Side-chain changes in a minibinder for an Acinetobacter CheW-like protein

A phenylalanine on a strand is the lone aromatic residue of this binding site, set among aliphatic, polar and charged neighbours. It belongs to the target, a CheW-like domain-containing protein from Acinetobacter.

Target sequence: MSNKSNVQNDLNIASAQGLSDLIAVSTGFVDVFKIQCYEQPDILLPQNLVLSVQVHLTGTKVMKWHDLELPVYAVHQPDLDEVTALIIEGEMPSRRFALLCDEMPEALRLRISEVVDVDQEVKENTGIFQYVSIREELCQIPNLDDIYETIIQD

The starting design is a helical minibinder of 66 residues: GKTVLEQLKEIYPIAIEASKKDPLVKRMALFLYLILKNGGRKANLELFSQEKLKAMLNKVKKVKAQ

This is the structural model for those sequences.
Amino acid sequence: MSNKSNVQNDLNIASAQGLSDLIAVSTGFVDVFKIQCYEQPDILLPQNLVLSVQVHLTGTKVMKWHDLELPVYAVHQPDLDEVTALIIEGEMPSRRFALLCDEMPEALRLRISEVVDVDQEVKENTGIFQYVSIREELCQIPNLDDIYETIIQD
Amino acid sequence: GKTVLEQLKEIYPIAIEASKKDPLVKRMALFLYLILKNGGRKANLELFSQEKLKAMLNKVKKVKAQ
């Protein structure tokens, strides 16, 4: 009976202010890896999406994980002999891939409110879902489906 | 009835699809990505009332239909 203000707050979630308020007051945490990328902003990737971490020798073109051959997506510097391979759970098991980066990425625990939108246009076919800022550093959220589609066409 | 998690999983793909059309939906898609890809922790799910979930679903469907 006394919930009229709660209904107004809930309806405000669909507005820009209501969603901003939800995010600003969030006490939730997310665990991510912050992955250095050659000539791109660091990738922020939820840790739950990383199934395994292993060393990959850059001279080999085949990435095997268990009984699967996985396509690879390289974000590492071009002249490394060894790289770190993160086995990524895509939107489904058939869309798994290996992300190749310089070294074991930094693990961060972020408040959801720390992930701030950046007004920067995302160009098509970049593998980027959205640019964000965390602690005043420009980062990117990856578009895992777009990445997968790009690497299987190669 | 559907659980909160099931409802967020219904909203999320619509939000992703509609995100290019509306900045609020784009922010919602980012928020849902962060929550859902971190395994739907109980503390994060408790942020959502049924009224909020209904409003979110209606918003993303409306934007998608534009």

All structures and binding effects described here are predicted by computer, and none has been measured. Each variant is made from the best design so far and compared with it.

What follows from M28R, at a methionine in binder helix 2 that only grazes target L19? The predicted effect is strongly negative, and the binder cannot be placed reliably. So light a contact explains little, though a charge may be hard to accommodate in this nonpolar spot.

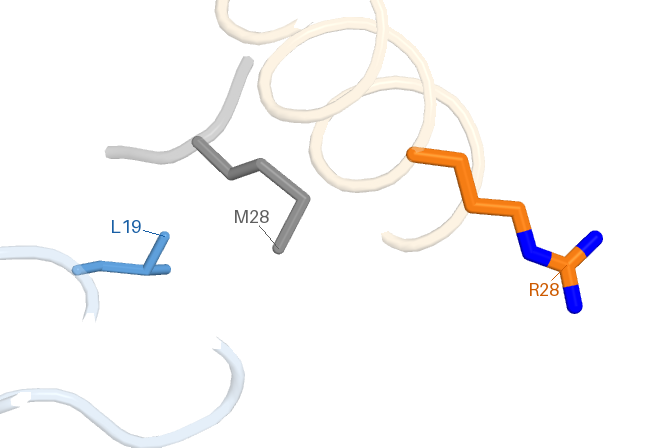
M28R near target L19, overlaid on the earlier pose, with the old side chain gray, the new one orange and the target's residues blue. The close-ups each come from a single predicted structure, whose polar contacts are dashed; the text follows the consensus of the predictions, so the two can differ.

How does K59W fare, replacing a helix 4 lysine that rests against target A14? It scores about level with the start. The tryptophan only brushes target S15, so its large ring probably finds little to cover.

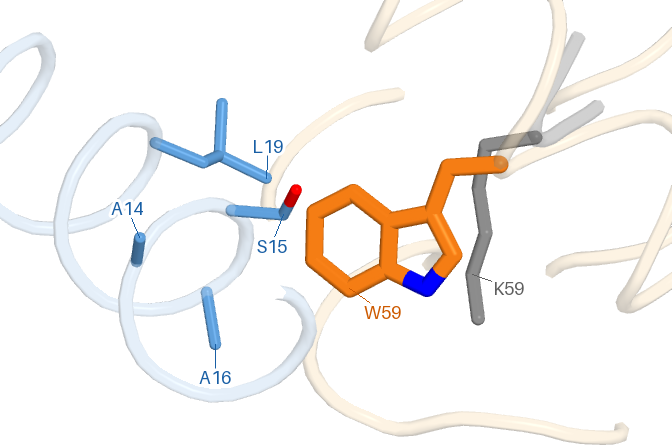
K59W with target A14, S15, A16 and L19.

What does K52E do, reversing the charge of a helix 4 residue that touches target I13? The calculation shows no real preference. The glutamate lies against target L22 and binder L24 picks up target S20, apparently an even trade.

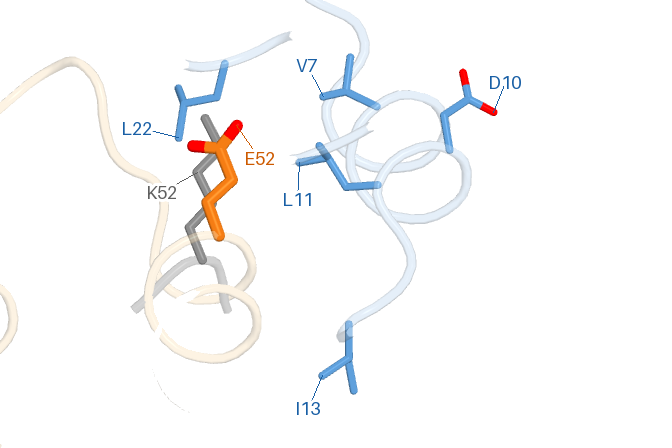
K52E with target D10, I13 and L22.

Binder L24, in helix 2, lies along target A14, S15, A16 and L19, so what comes of L24E? Predicted binding is essentially unchanged. The glutamate keeps only the L19 contact, which suggests that the others contribute little.

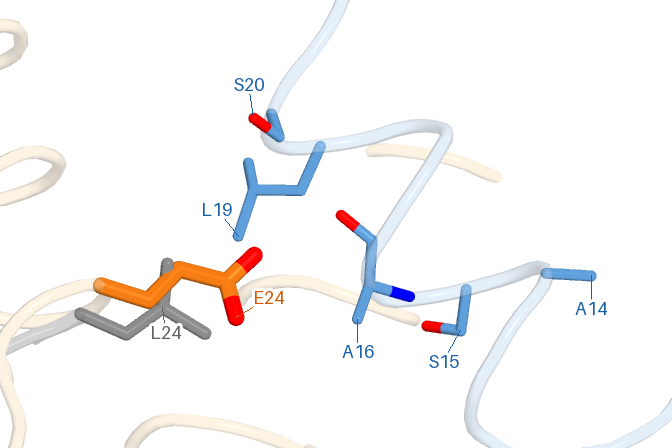
L24E with target A14, S15, A16, L19 and S20.

What about A55V, enlarging a helix 4 alanine that just reaches target D10 and A14? The predicted effect is neutral. Valine skims target I13 and L19, probably too lightly to matter.

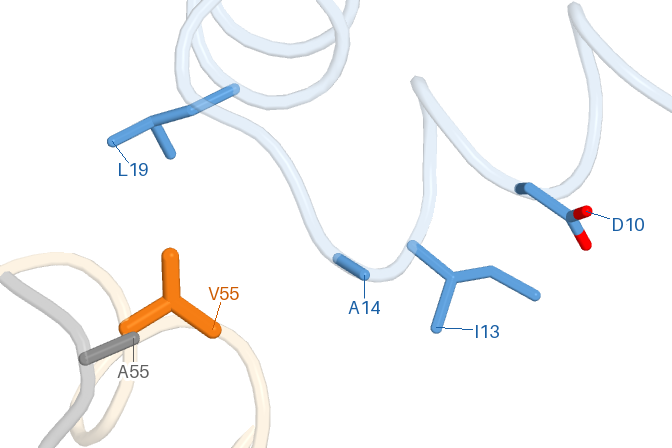
A55V with target D10, I13, A14 and L19.

How does the model respond to M56E, where a helix 4 methionine meets target I13? The modelled interaction gets weaker, and no dependable arrangement emerges. A carboxylate is probably a poor substitute for methionine beside an isoleucine, since it gives up water without finding a polar partner.

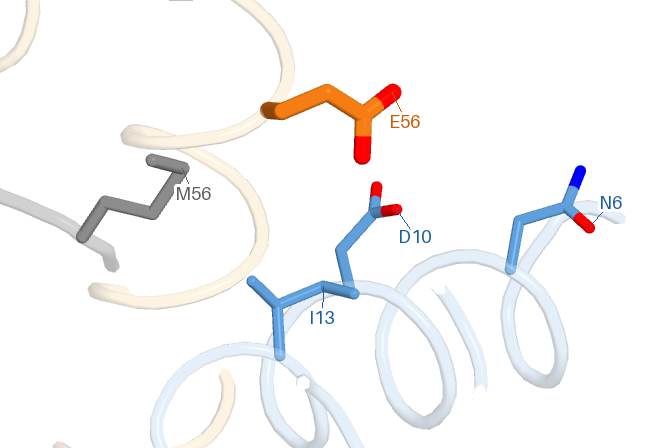
M56E overlaid on the earlier pose, with target N6, D10 and I13.

What is the effect of R27G, at a helix 2 arginine that hydrogen-bonds to the target V115 backbone and forms a close salt bridge with target D117? This variant scores far below the start, and its position on the target is uncertain. Glycine cannot supply those side-chain interactions, and its flexibility may also loosen the helix.

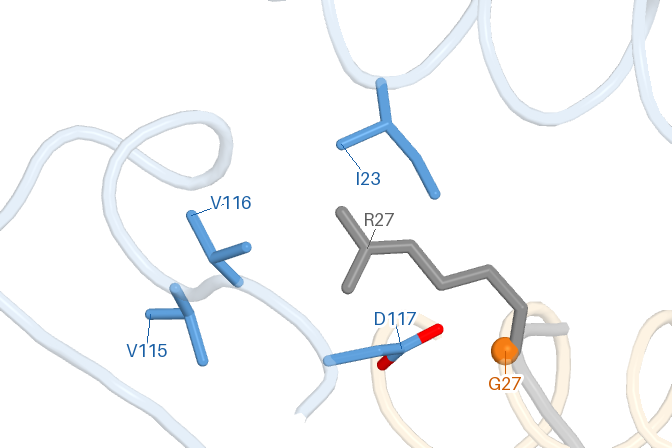
R27G overlaid on the earlier pose, with target I23, V115, V116 and D117.

Where does L47F rank, changing a helix 3 leucine that leans on target S26? It scores much like the start. Phenylalanine meets the same serine, a small polar residue that probably offers a ring nothing extra.

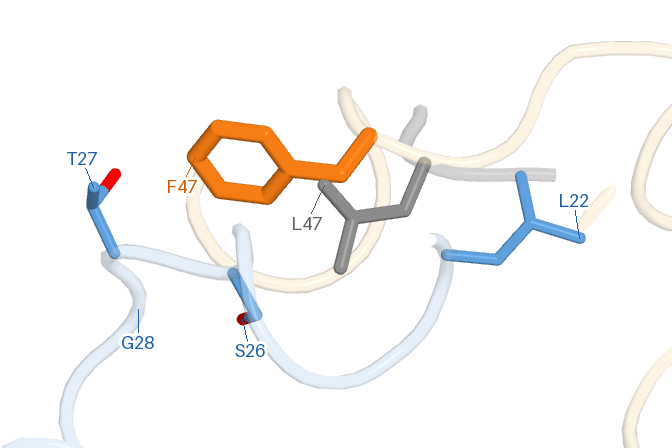
L47F with target L22, S26, T27 and G28.

What happens with K37S, shortening a helix 2 lysine that contacts target P46 and L49 and pairs with target E91? It is predicted to impair binding, so the start remains the best design so far. No trustworthy complex is obtained, but serine is presumably too short for the nonpolar contacts and has no charge to offer E91.

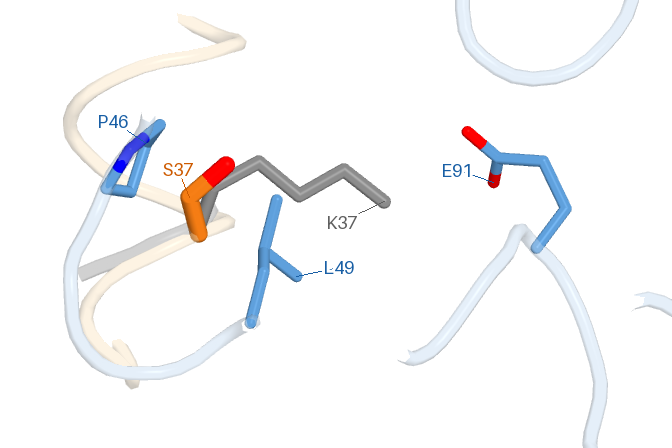
K37S overlaid on the earlier pose, with target P46, L49 and E91.

How do N38G and A43E fare together? Binder N38, in helix 2, touches target V30, hydrogen-bonds to the target D31 backbone and bonds through its own backbone to target N48, while A43 in helix 3 has no lasting target contact. The pair is strongly favored by the calculation, and both changes are carried forward. G38 only brushes target V30, P46 and N48, and E43 has no steady partner. Elsewhere, binder K26 gains a hydrogen bond to the target V118 backbone, binder L30 meets target V115, and binder Y33 meets target F129. Removing the asparagine may let helix 2 settle better, but neither change is tested alone.

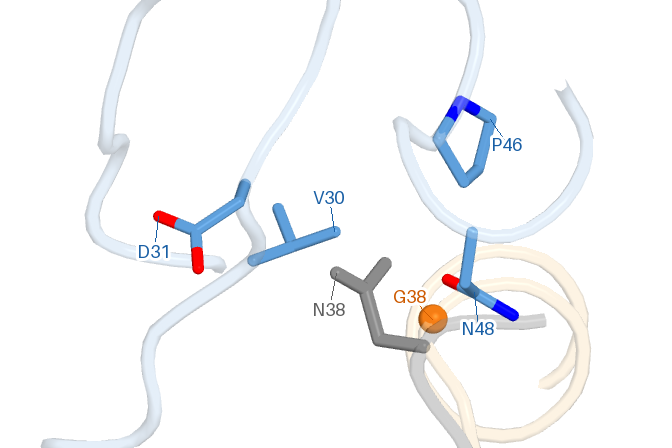
N38G with target V30, D31, P46 and N48.

What does F48W bring, at a binder loop phenylalanine resting on target L22? It scores below the best design so far. Tryptophan still touches L22, but binder F31 no longer does, so the larger ring may disturb nearby packing.

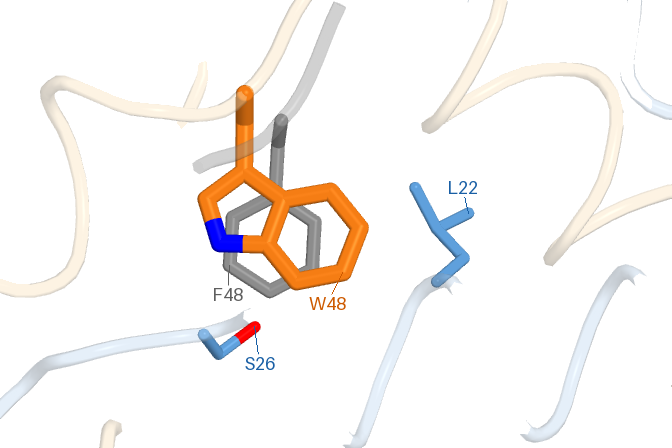
F48W with target L22 and S26.

And E51S, at a helix 4 glutamate that now has no regular target contact? The modelled interaction stays about as strong. Serine comes just within reach of target D10, and binder Y33 loses target F129, with no evident net cost. The change is not kept.

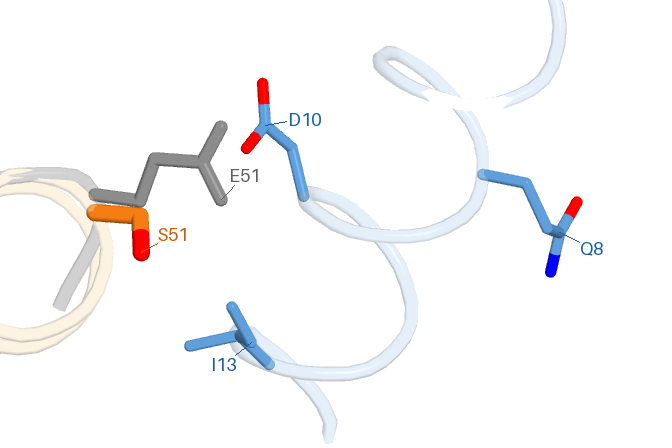
E51S with target Q8, D10 and I13.

What results from F31V, at a helix 2 ring that contacts target L22, I23, S26 and I112? It is predicted to improve binding and is carried forward. Valine keeps only I112, while binder R27 gains a hydrogen bond to that residue's backbone and binder K59 reaches target L19. Binder M28 and L30 lose their contacts with target L19 and D117, respectively. The smaller side chain may allow a better seating against I112.

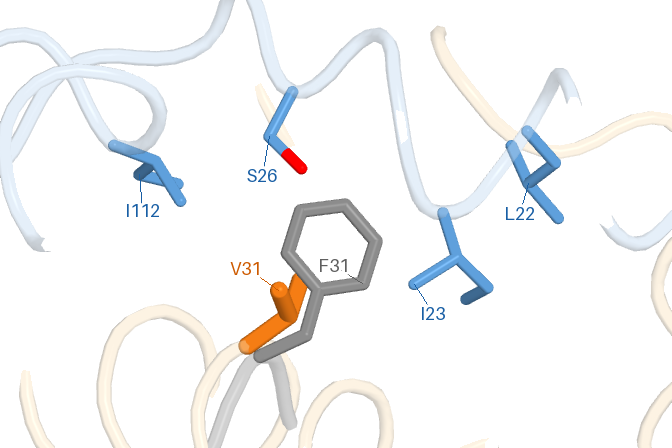
F31V with target L22, I23, S26 and I112.

How does K37M combined with L47K compare? Binder K37 now pairs with target E91 and bonds through its backbone to target N48, while binder L47 grazes target T27 and G28. The calculation disfavors this variant. M37 lies against target P46 and L49, and K47 against target S26 and T27. Loss of the salt bridge would fit both this result and K37S, although L47K may share responsibility.

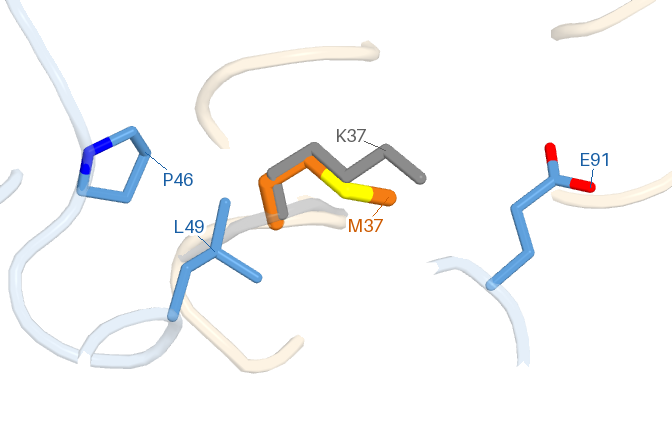
K37M with target P46, L49 and E91.

What does S19R do, at a helix 1 serine with no consistent target contact? The predicted effect is positive, and the change is kept. Arginine lies against target F129 and hydrogen-bonds to its backbone, probably because it spans a gap that serine cannot. Binder K20 also gains a salt bridge to target E124, and binder L24 and V31 reach target A16 and I23, respectively. Binder R27 loses its packing against target D117, as does binder L30 against target V115.

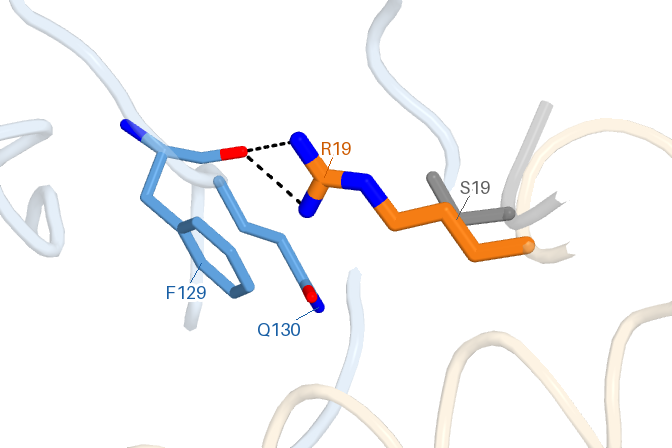
S19R with target F129 and Q130.

What comes of R19F together with Y33K? Binder R19 holds target F129 as just described, and Y33 in helix 2 contacts target P46, F129 and I141 and hydrogen-bonds to the target P142 backbone. The modelled interaction gets much weaker. Both new residues touch F129, and K33 pairs with target E91, but the backbone bonds are gone, as is the bridge from binder K20 to target E124. Those losses and the missing tyrosine ring probably outweigh the new charge pair, though the two changes cannot be separated.

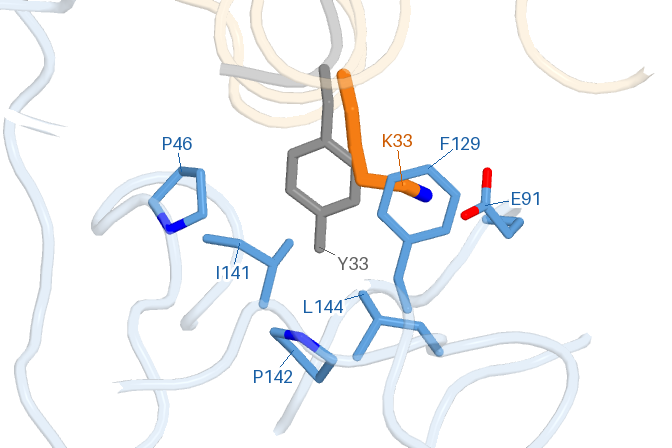
Y33K with target P46, E91, F129, I141 and P142.

The best design overall carries S19R, F31V, N38G and A43E, and scores far above the start with a confidently predicted interface: GKTVLEQLKEIYPIAIEARKKDPLVKRMALVLYLILKGGGRKENLELFSQEKLKAMLNKVKKVKAQ

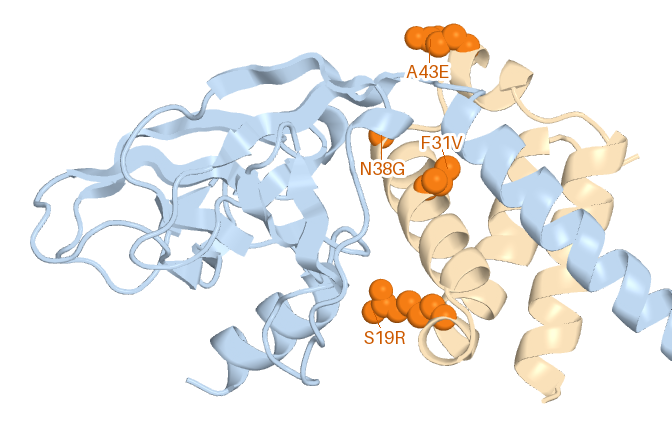
The whole final complex, with the target pale blue, the binder pale orange and the side chains that differ from the start as orange spheres.

The predictions favor a binder whose helix 2 carries the interface. That means arginine at 27 for target D117 and the nearby backbone, lysine at 37 for target E91, and probably tyrosine at 33 among target P46, F129 and I141. Nonpolar binder residues 30, 31, 34 and 35 cover the target surface around I112, V115 and V132, with valine preferred to phenylalanine at 31. In helix 1, arginine at 19 adds a hold on target F129. Glycine at 38 and glutamate at 43 are favored as a pair, and the glutamate forms a salt bridge with target R109 in the final model.

Binder positions 24, 47, 51, 52, 55 and 59 tolerate the single changes tried. The calculation argues against arginine at 28 or glutamate at 56 in place of methionine, against tryptophan at 48, and against giving up R27, K37, or R19 and Y33 together.